# Sequence changes in a nanobody designed against a VRR-NUC domain protein

The target was a VRR-NUC domain protein from Eubacteriales.

Target sequence: MKREGALAGVSDIFLPVARGGYHGLYIELKVKGGKLSTAQEWWLWETECQGYCSKVCFGWIEAKEVIEKYLGGGLKTNVS

Starting nanobody, numbered sequentially along the chain: QVQLVESGGGLVQAGGSLRLSCAASGSISLINPVGWYRQAPGKQRELVAAINSLDETEYADSVKGRFTLSRDNAKNTVYLQMNSLKPEDTAVYYCNVYTDQLYWGQGTQVTVSS

Backbone model:
């Protein structure tokens, strides 16, 4: 099945490092009050379905905290 | 505490219909993207259908025209109407929702006899 929204909604940051059962980390960066587009919603959902950790972060400080938590194994998949 | 519960599975003759439900308990709203996947024994889990926050739907080619996905926000429930069922539709069906992470239900068995 082809999903055009996945290509249009690609996240801002990708960390190709496996941790916590995930294959890698995607981060969508937003300014405070920013909203996800439908393409971004599809991308986040689809990447999680494929075993990636996908997070929305409002600003660089939050993104840094998520990256550090991910690298330390603090974000764990619950997919069985 | 989030829990997704699938229901509506069962045994049905080929050509029959079933309606699956995916209901969230706790504080999770099913306004977010919700998908249905299925997995037959010995096979990889495959996408069946998905619905986004604007009620736009996507379907696997193998189910287009036979399956219809809908949402009832008042009941915090997503439905998969499965018509013209075939033996190849036999699988455990799982719903999921993405919020701050992906949540999966435990699955409901659908068995289509010839």
């Amino acid at each position: 099945m082809k999903r055009e929204g996945a290509l249009a909604g690609v996240s801002d940051i990708f960390l190709p490092v496996a941790r916590g059962g995930y294959h890698g980390l995607y981060i969508e960066l937003k300014v405070k009050g920013g909203k996800l587009s439908t393409a971004q919603e599809w991308w986040l959902w689809e990447t999680e379905c494929q075993g990636y950790c996908s997070k929305v972060c409002f600003g660089w400080i939050e993104a840094k905290e998520v990256i550090e938590k991910y690298l330390g194994g603090g974000l764990k998949t619950n997919v069985s | 505490q989030v829990q997704l519960v699938e229901s509506g599975g069962g045994l049905v003759q080929a050509g029959g219909s079933l309606r699956l439900s995916c209901a969230a308990s706790g504080s999770i709203s099913l306004i977010n993207p919700v998908g249905w996947y299925r997995q037959a024994p010995g096979k990889q889990r495959e996408l069946v259908a998905a619905i986004n926050s604007l009620d736009e739907t996507e379907y696997a080619d193998s189910v287009k025209g036979r399956f219809t996905l809908s949402r009832d926000n008042a009941k915090n429930t997503v439905y998969l109407q499965m018509n013209s069922l075939k033996p190849e539709d036999t699988a455990v069906y799982y719903c999921n929702v993405y919020t701050d992470q992906l949540y999966w239900g435990q699955g409901t068995q659908v068995t289509v006899s010839s």

All structures and changes in binding were predicted computationally, and none was measured in the laboratory.

## Design 1: G35W/Y98D/Y103N

G35W/Y98D/Y103N, applied to the starting nanobody, yielded a far looser predicted binder. Binder Y98, in CDR3, had lain against target L44, W45, E48 and S54 and hydrogen-bonded to the S54 backbone. The variant could not be placed reliably, but aspartate may have lost this packing while bringing negative charge near target E48. The changes were discarded.

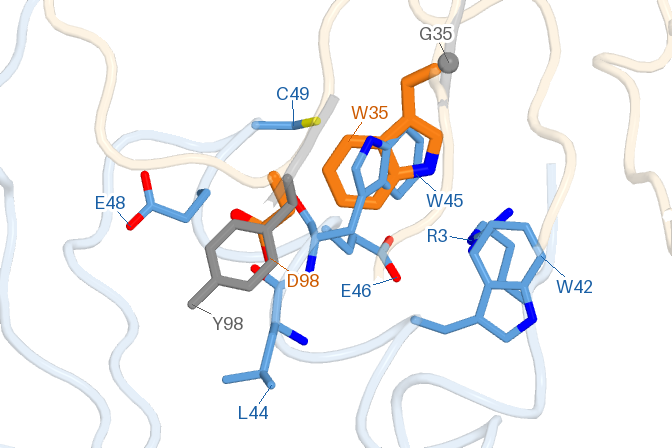
Y98D and G35W overlaid on the earlier pose near target L44, W45 and E48, with old side chains gray, new ones orange and target residues blue. These views use one predicted model apiece and draw its polar contacts as dashes; the text counts only contacts that most of the models share.

## Design 2: N52D/L54F/L102K

With N52D/L54F/L102K, predicted binding became far worse, and the starting design was retained. In CDR2, binder N52 and L54 had rested on target W42 and T38, respectively, while CDR3 residue L102 had covered target E48 and C49. No dependable complex emerged, possibly because two neutral contact residues had become charged.

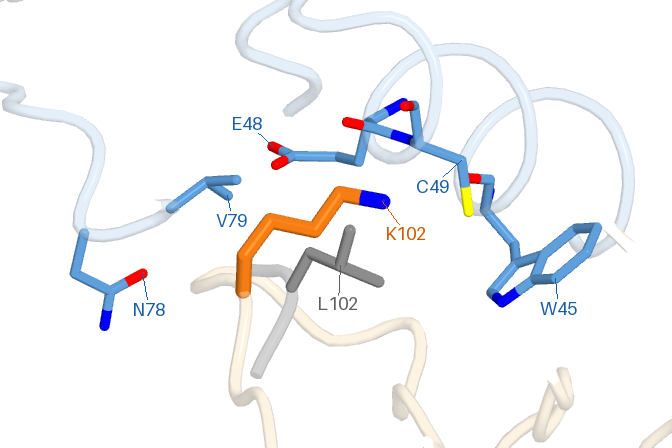
L102K overlaid on the earlier pose near target W45, E48 and C49.

## Design 3: L54F/Q101R

Where L54F/Q101R was introduced, predicted affinity climbed, and this became the best design so far. Binder F54 kept the contact with target T38 and extended it to E41, which also gained a hydrogen bond with the backbone of binder S53. Binder Q101 had only grazed the target, whereas R101 hydrogen-bonded to target N78 and the K76 backbone. Both the broader ring and the longer hydrogen-bond donor may have helped.

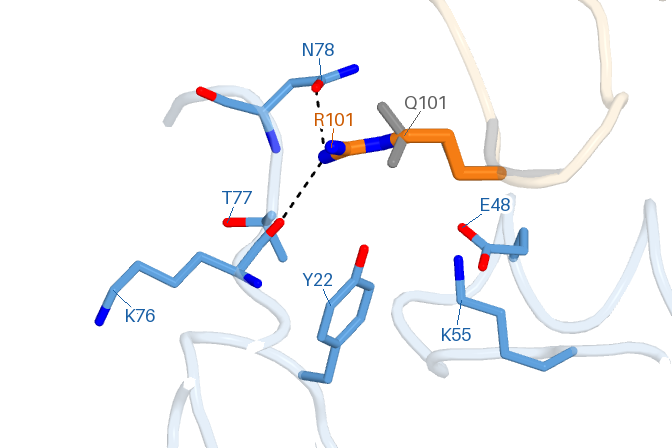
Q101R with target Y22, K76 and N78.

## Design 4: V34F/Y98S/Y103A

V34F/Y98S/Y103A, applied to design 3, gave a much weaker predicted binder and was dropped. Binder V34 and Y103 had made only marginal contact, whereas Y98 had spanned target L44, W45 and E48. Serine was probably too small to replace that ring, although the variant's position on the target was uncertain.

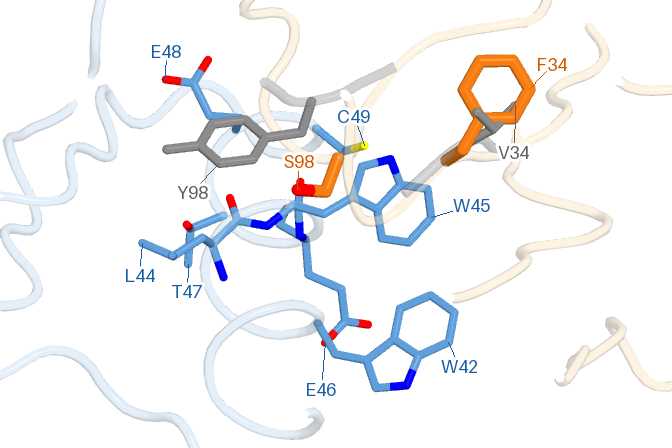
Y98S and V34F overlaid on the earlier pose near target L44, W45 and E48.

## Design 5: E58N/D100I

For E58N/D100I, modelled binding was far worse than for design 3, which remained the best design so far. Binder E58 had only brushed target W42, and binder D100 had bonded to target K55 through its backbone, as isoleucine could in principle also do. No reliable complex was obtained, and the earlier contacts did not explain the loss.

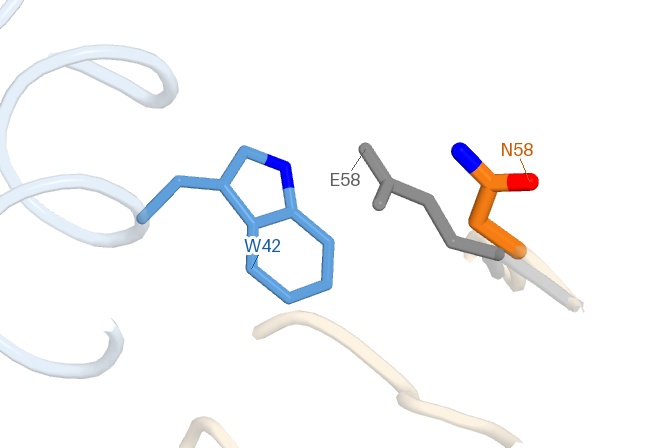
E58N overlaid on the earlier pose near target W42.

## Design 6: G35R/A50Y/F54Y

Where G35R/A50Y/F54Y was made, computed affinity fell steeply, and the changes were not kept. Binder A50 had fitted against target W42 and W45, with binder G35 at the edge of W45. The binding mode was unresolved, but large side chains at these small positions may have left too little room for the tryptophans.

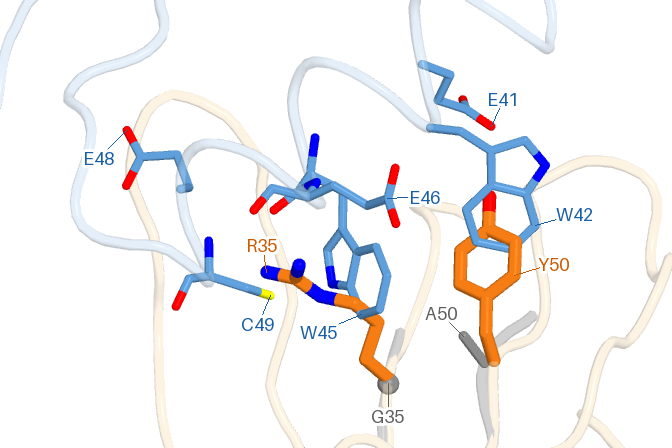
A50Y and G35R overlaid on the earlier pose near target W42 and W45.

## Design 7: P33M/Y98N/Y103H

Applying P33M/Y98N/Y103H to design 3 produced a far looser predicted binder, which was set aside. Binder P33, in CDR1, had sat against target E41 and W45, and binder Y98 had also covered W45. Replacing both with more flexible side chains may have loosened the fit, though the new contacts could not be established.

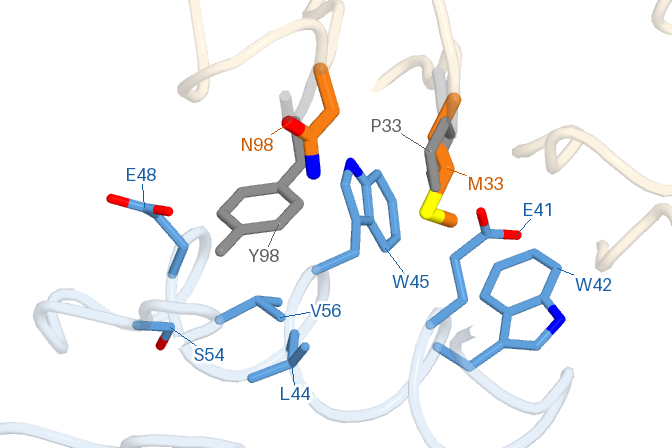
Y98N and P33M with target E41, W45, E48 and S54.

## Design 8: A50V/N52Y/R101E

In the case of A50V/N52Y/R101E, predicted binding worsened greatly, so design 3 stood. Binder A50 and N52 had both met target W42, where larger residues may have been crowded. Glutamate also could not donate the hydrogen bonds that binder R101 had offered to target K76 and N78. No trustworthy structure was available to check either explanation.

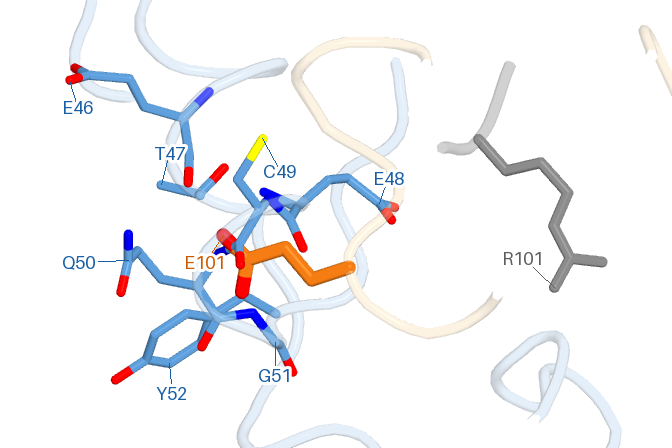
R101E overlaid on the earlier pose near target E48, C49 and Q50.

## Design 9: G35E/F54M/L102F

Where G35E/F54M/L102F was introduced, expected affinity dropped sharply, and the design was discarded. Binder L102 had contacted target E48 and C49, with a hydrogen bond from its backbone to E48. The variant had no clear placement, but a rigid ring may have disturbed this fit, and binder E35 may have buried a charge beside target W45.

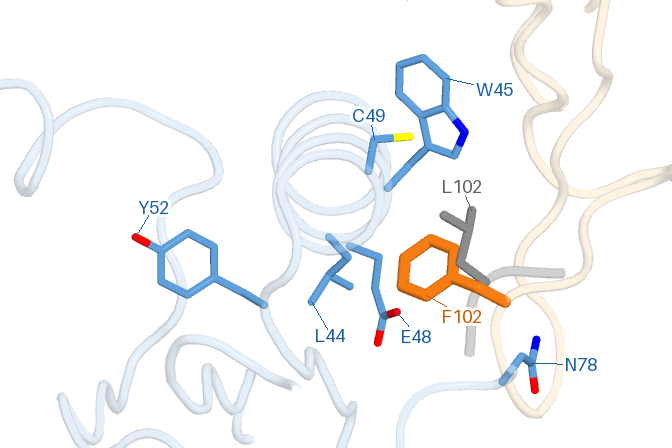
L102F overlaid on the earlier pose near target W45, E48 and C49.

## Design 10: S53T/Y98S/L102Y

S53T/Y98S/L102Y, applied to design 3, yielded a much looser modelled binder and was not carried forward. All three original residues had formed hydrogen bonds: binder S53 with target E41, Y98 with the target S54 backbone, and L102 with target E48. The new arrangement was uncertain, and several anchors may have been disturbed together.

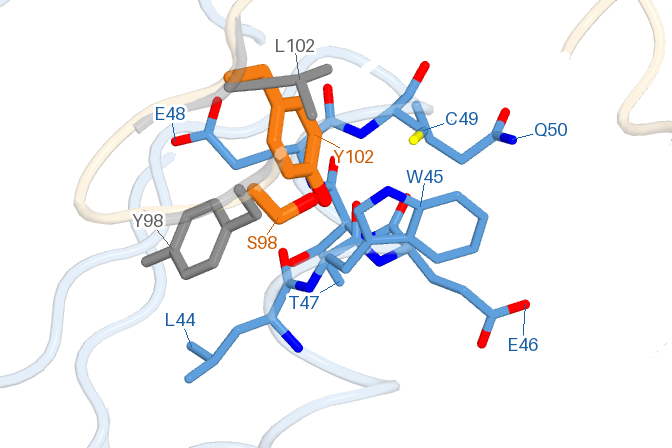
L102Y and Y98S overlaid on the earlier pose near target W45, E48 and C49.

## Design 11: N32T/P33V/E56G

With N32T/P33V/E56G, predicted binding improved over design 3, making this the best design so far. Binder T32 rested against target E41, where N32 had made no consistent contact. Binder V33 retained proline's contacts with target E41 and W45 and added W42, while binder G56 remained peripheral.

Nearby, binder N52 gained a hydrogen bond to target T38, and binder F54 reached target S37. Compact, branched side chains appeared to suit this face of the target helix, although removing binder E56 could also have contributed.

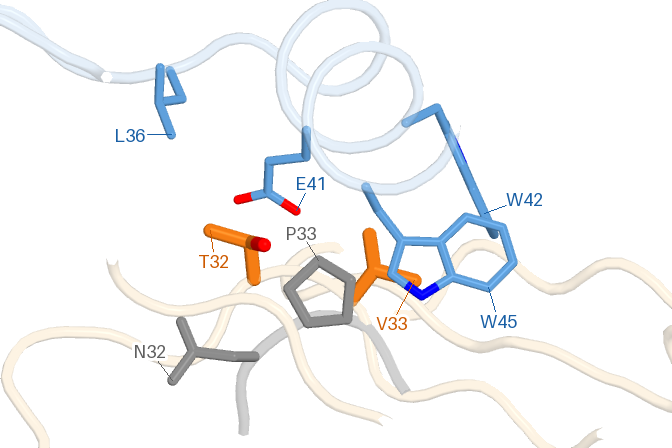
P33V and N32T with target E41, W42 and W45.

## Design 12: I51M/Y98W/L102S

Where I51M/Y98W/L102S was made, predicted affinity fell far below that of design 11, which was retained. The complex could not be modelled with confidence. Although aromatic, tryptophan lacked the hydroxyl with which binder Y98 presumably bonded to the target S54 backbone, and serine offered less surface than binder L102 to target E48 and C49.

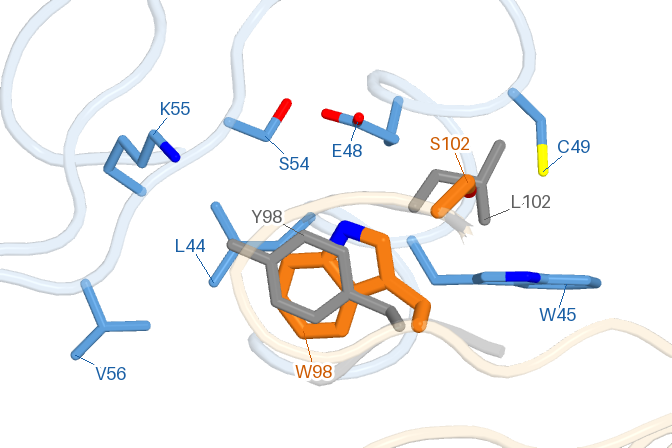
Y98W and L102S with target W45, E48, C49 and S54.

## Design 13: T32V/S53E/R101Y

T32V/S53E/R101Y, applied to design 11, gave a far weaker predicted binder and was rejected. Binder V32 still met target E41, but E53 lost serine's hydrogen bonds to that residue and placed a like charge beside it. Binder F54 lost contact with target S37 and T38, and binder L102 lost its hydrogen bond to target E48.

Binder Y101 bonded to target K76 and N78, and binder N52 gained a bond to target E41. The repulsion and lost contacts plausibly outweighed these interactions.

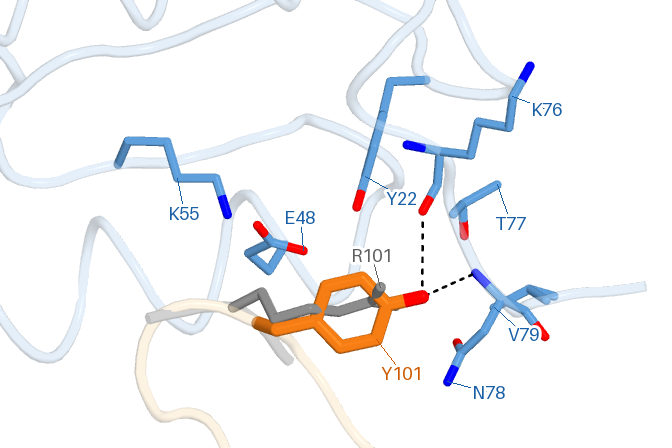
R101Y with target Y22, K76 and N78.

## Design 14: T32N/V33E/A50S

For T32N/V33E/A50S, computed binding became much worse, leaving design 11 in place. Binder V33 and A50 had presented nonpolar surfaces to target W42 and W45. No convincing complex was found, perhaps because this patch became polar and acquired a negative charge near target E41.

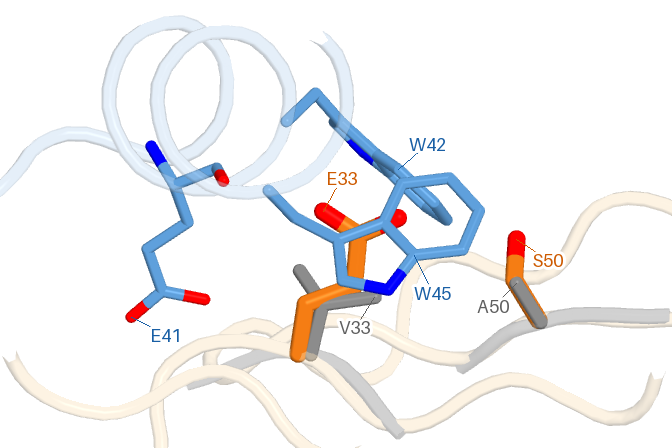
V33E and A50S overlaid on the earlier pose near target E41, W42 and W45.

## Design 15: I28T/E58N/T99A

Where I28T/E58N/T99A was introduced, predicted affinity rose above that of design 11, and this became the best design so far. Binder positions 28 and 99 had no persistent target contact before or after, and N58 touched target W42 less than E58 had. The contacts therefore did not explain the gain. The tolerance of E58N here suggested that D100I had harmed design 5, although the backgrounds differed.

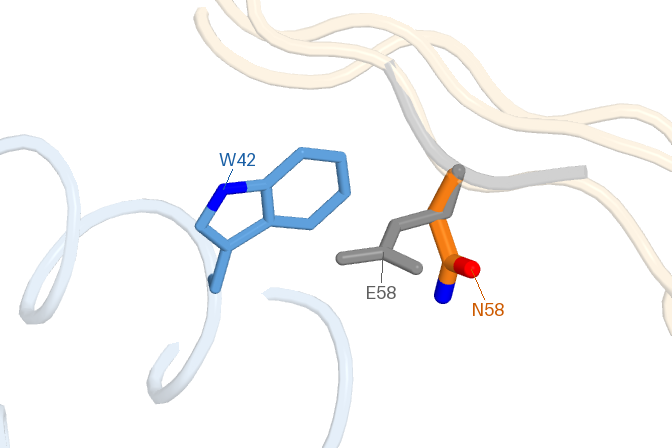
E58N with target W42.

## Design 16: G56A/T57N/L102F

Applying G56A/T57N/L102F to design 15 yielded a far looser predicted binder, which was dropped. Binder G56 and T57 had only skimmed target W42, whereas L102 had fitted against target E48 and C49. The new geometry was unresolved. Phenylalanine may have fitted poorly, as suspected in design 9, or losing glycine may have strained CDR2.

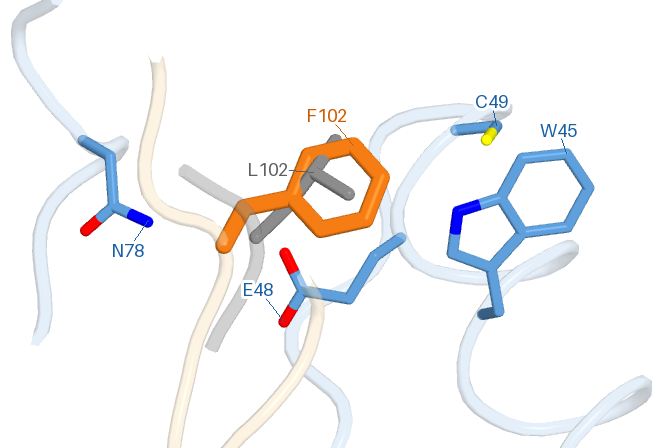
L102F with target W45, E48 and C49.

## Design 17: Y98R/L102R

With Y98R/L102R, modelled binding became far worse, and design 15 was kept. Both arginines formed salt bridges with target E48, and binder R98 preserved the hydrogen bond to the target S54 backbone. However, target C49 lost its packing with binder positions 37 and 102, and hydrogen bonds disappeared between binder N96 and target W45 and between binder R101 and target K76. Charge pairing apparently could not compensate for the disrupted fit.

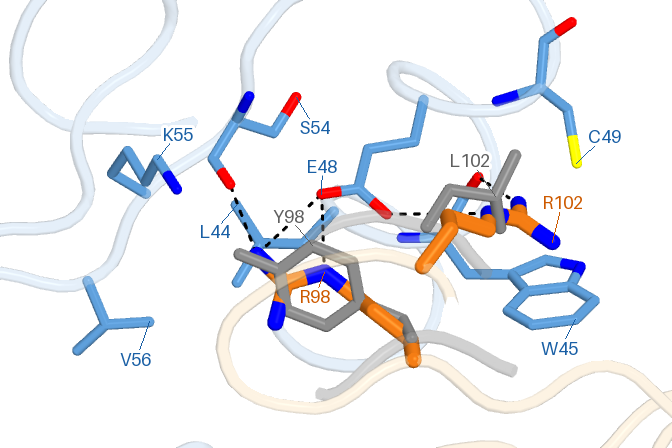
Y98R and L102R with target W45, E48, C49 and S54.

## Design 18: V33M/Y98D

Where V33M/Y98D was made, expected affinity fell far below that of design 15, and the changes were discarded. Binder V33 and Y98 had both lain against target W45. The variant's placement was unreliable, but methionine may have been too long for the valine site, and aspartate may have been repelled by target E48.

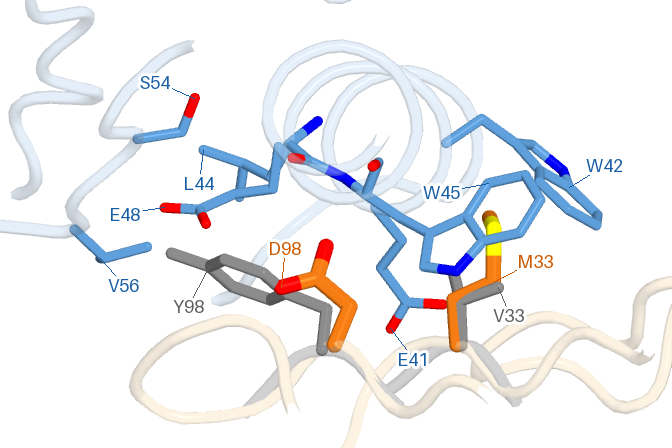
Y98D and V33M overlaid on the earlier pose near target W42, W45 and E48.

## The final design and the target's preferences

Design 15 was the best overall and was predicted to bind far better than the starting nanobody. It carried I28T/N32T/P33V/L54F/E56G/E58N/T99A/Q101R, and its interface was modelled with confidence.

Final sequence: QVQLVESGGGLVQAGGSLRLSCAASGSTSLITVVGWYRQAPGKQRELVAAINSFDGTNYADSVKGRFTLSRDNAKNTVYLQMNSLKPEDTAVYYCNVYADRLYWGQGTQVTVSS

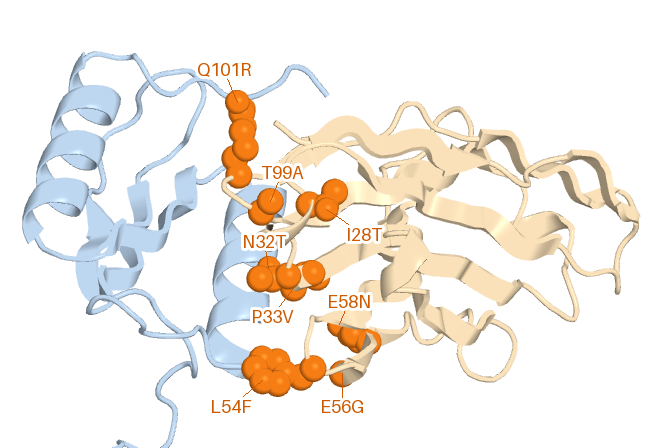
The whole final complex, with the target pale blue, the binder pale orange and side chains that differ from the start as orange spheres.

The predictions favored a close, largely uncharged fit around the target helix bearing W42 and W45. On the binder, compact nonpolar V33 and A50 met both tryptophans, while framework Y37 and L47 and a hydrogen bond from N96 further engaged W45. Tyrosine at binder position 98 linked that helix to the strand at target S54, and leucine at 102 covered target E48 and C49.

Around this core, the favored designs offered neutral hydrogen-bonding groups, binder N52 and S53, to target T38 and E41, with packing from binder T32 and aromatic F54. On the other side, the backbone of binder D100 bonded to target K55, and a long donor, binder R101, reached target Y22, K76 and N78.

The predictions disfavored designs that replaced binder Y98 or L102, even with aromatic or salt-bridging residues, enlarged binder G35 or A50, or put acidic side chains near target E41 or E48. Because every design combined several changes, these preferences remained inferences from recurring patterns.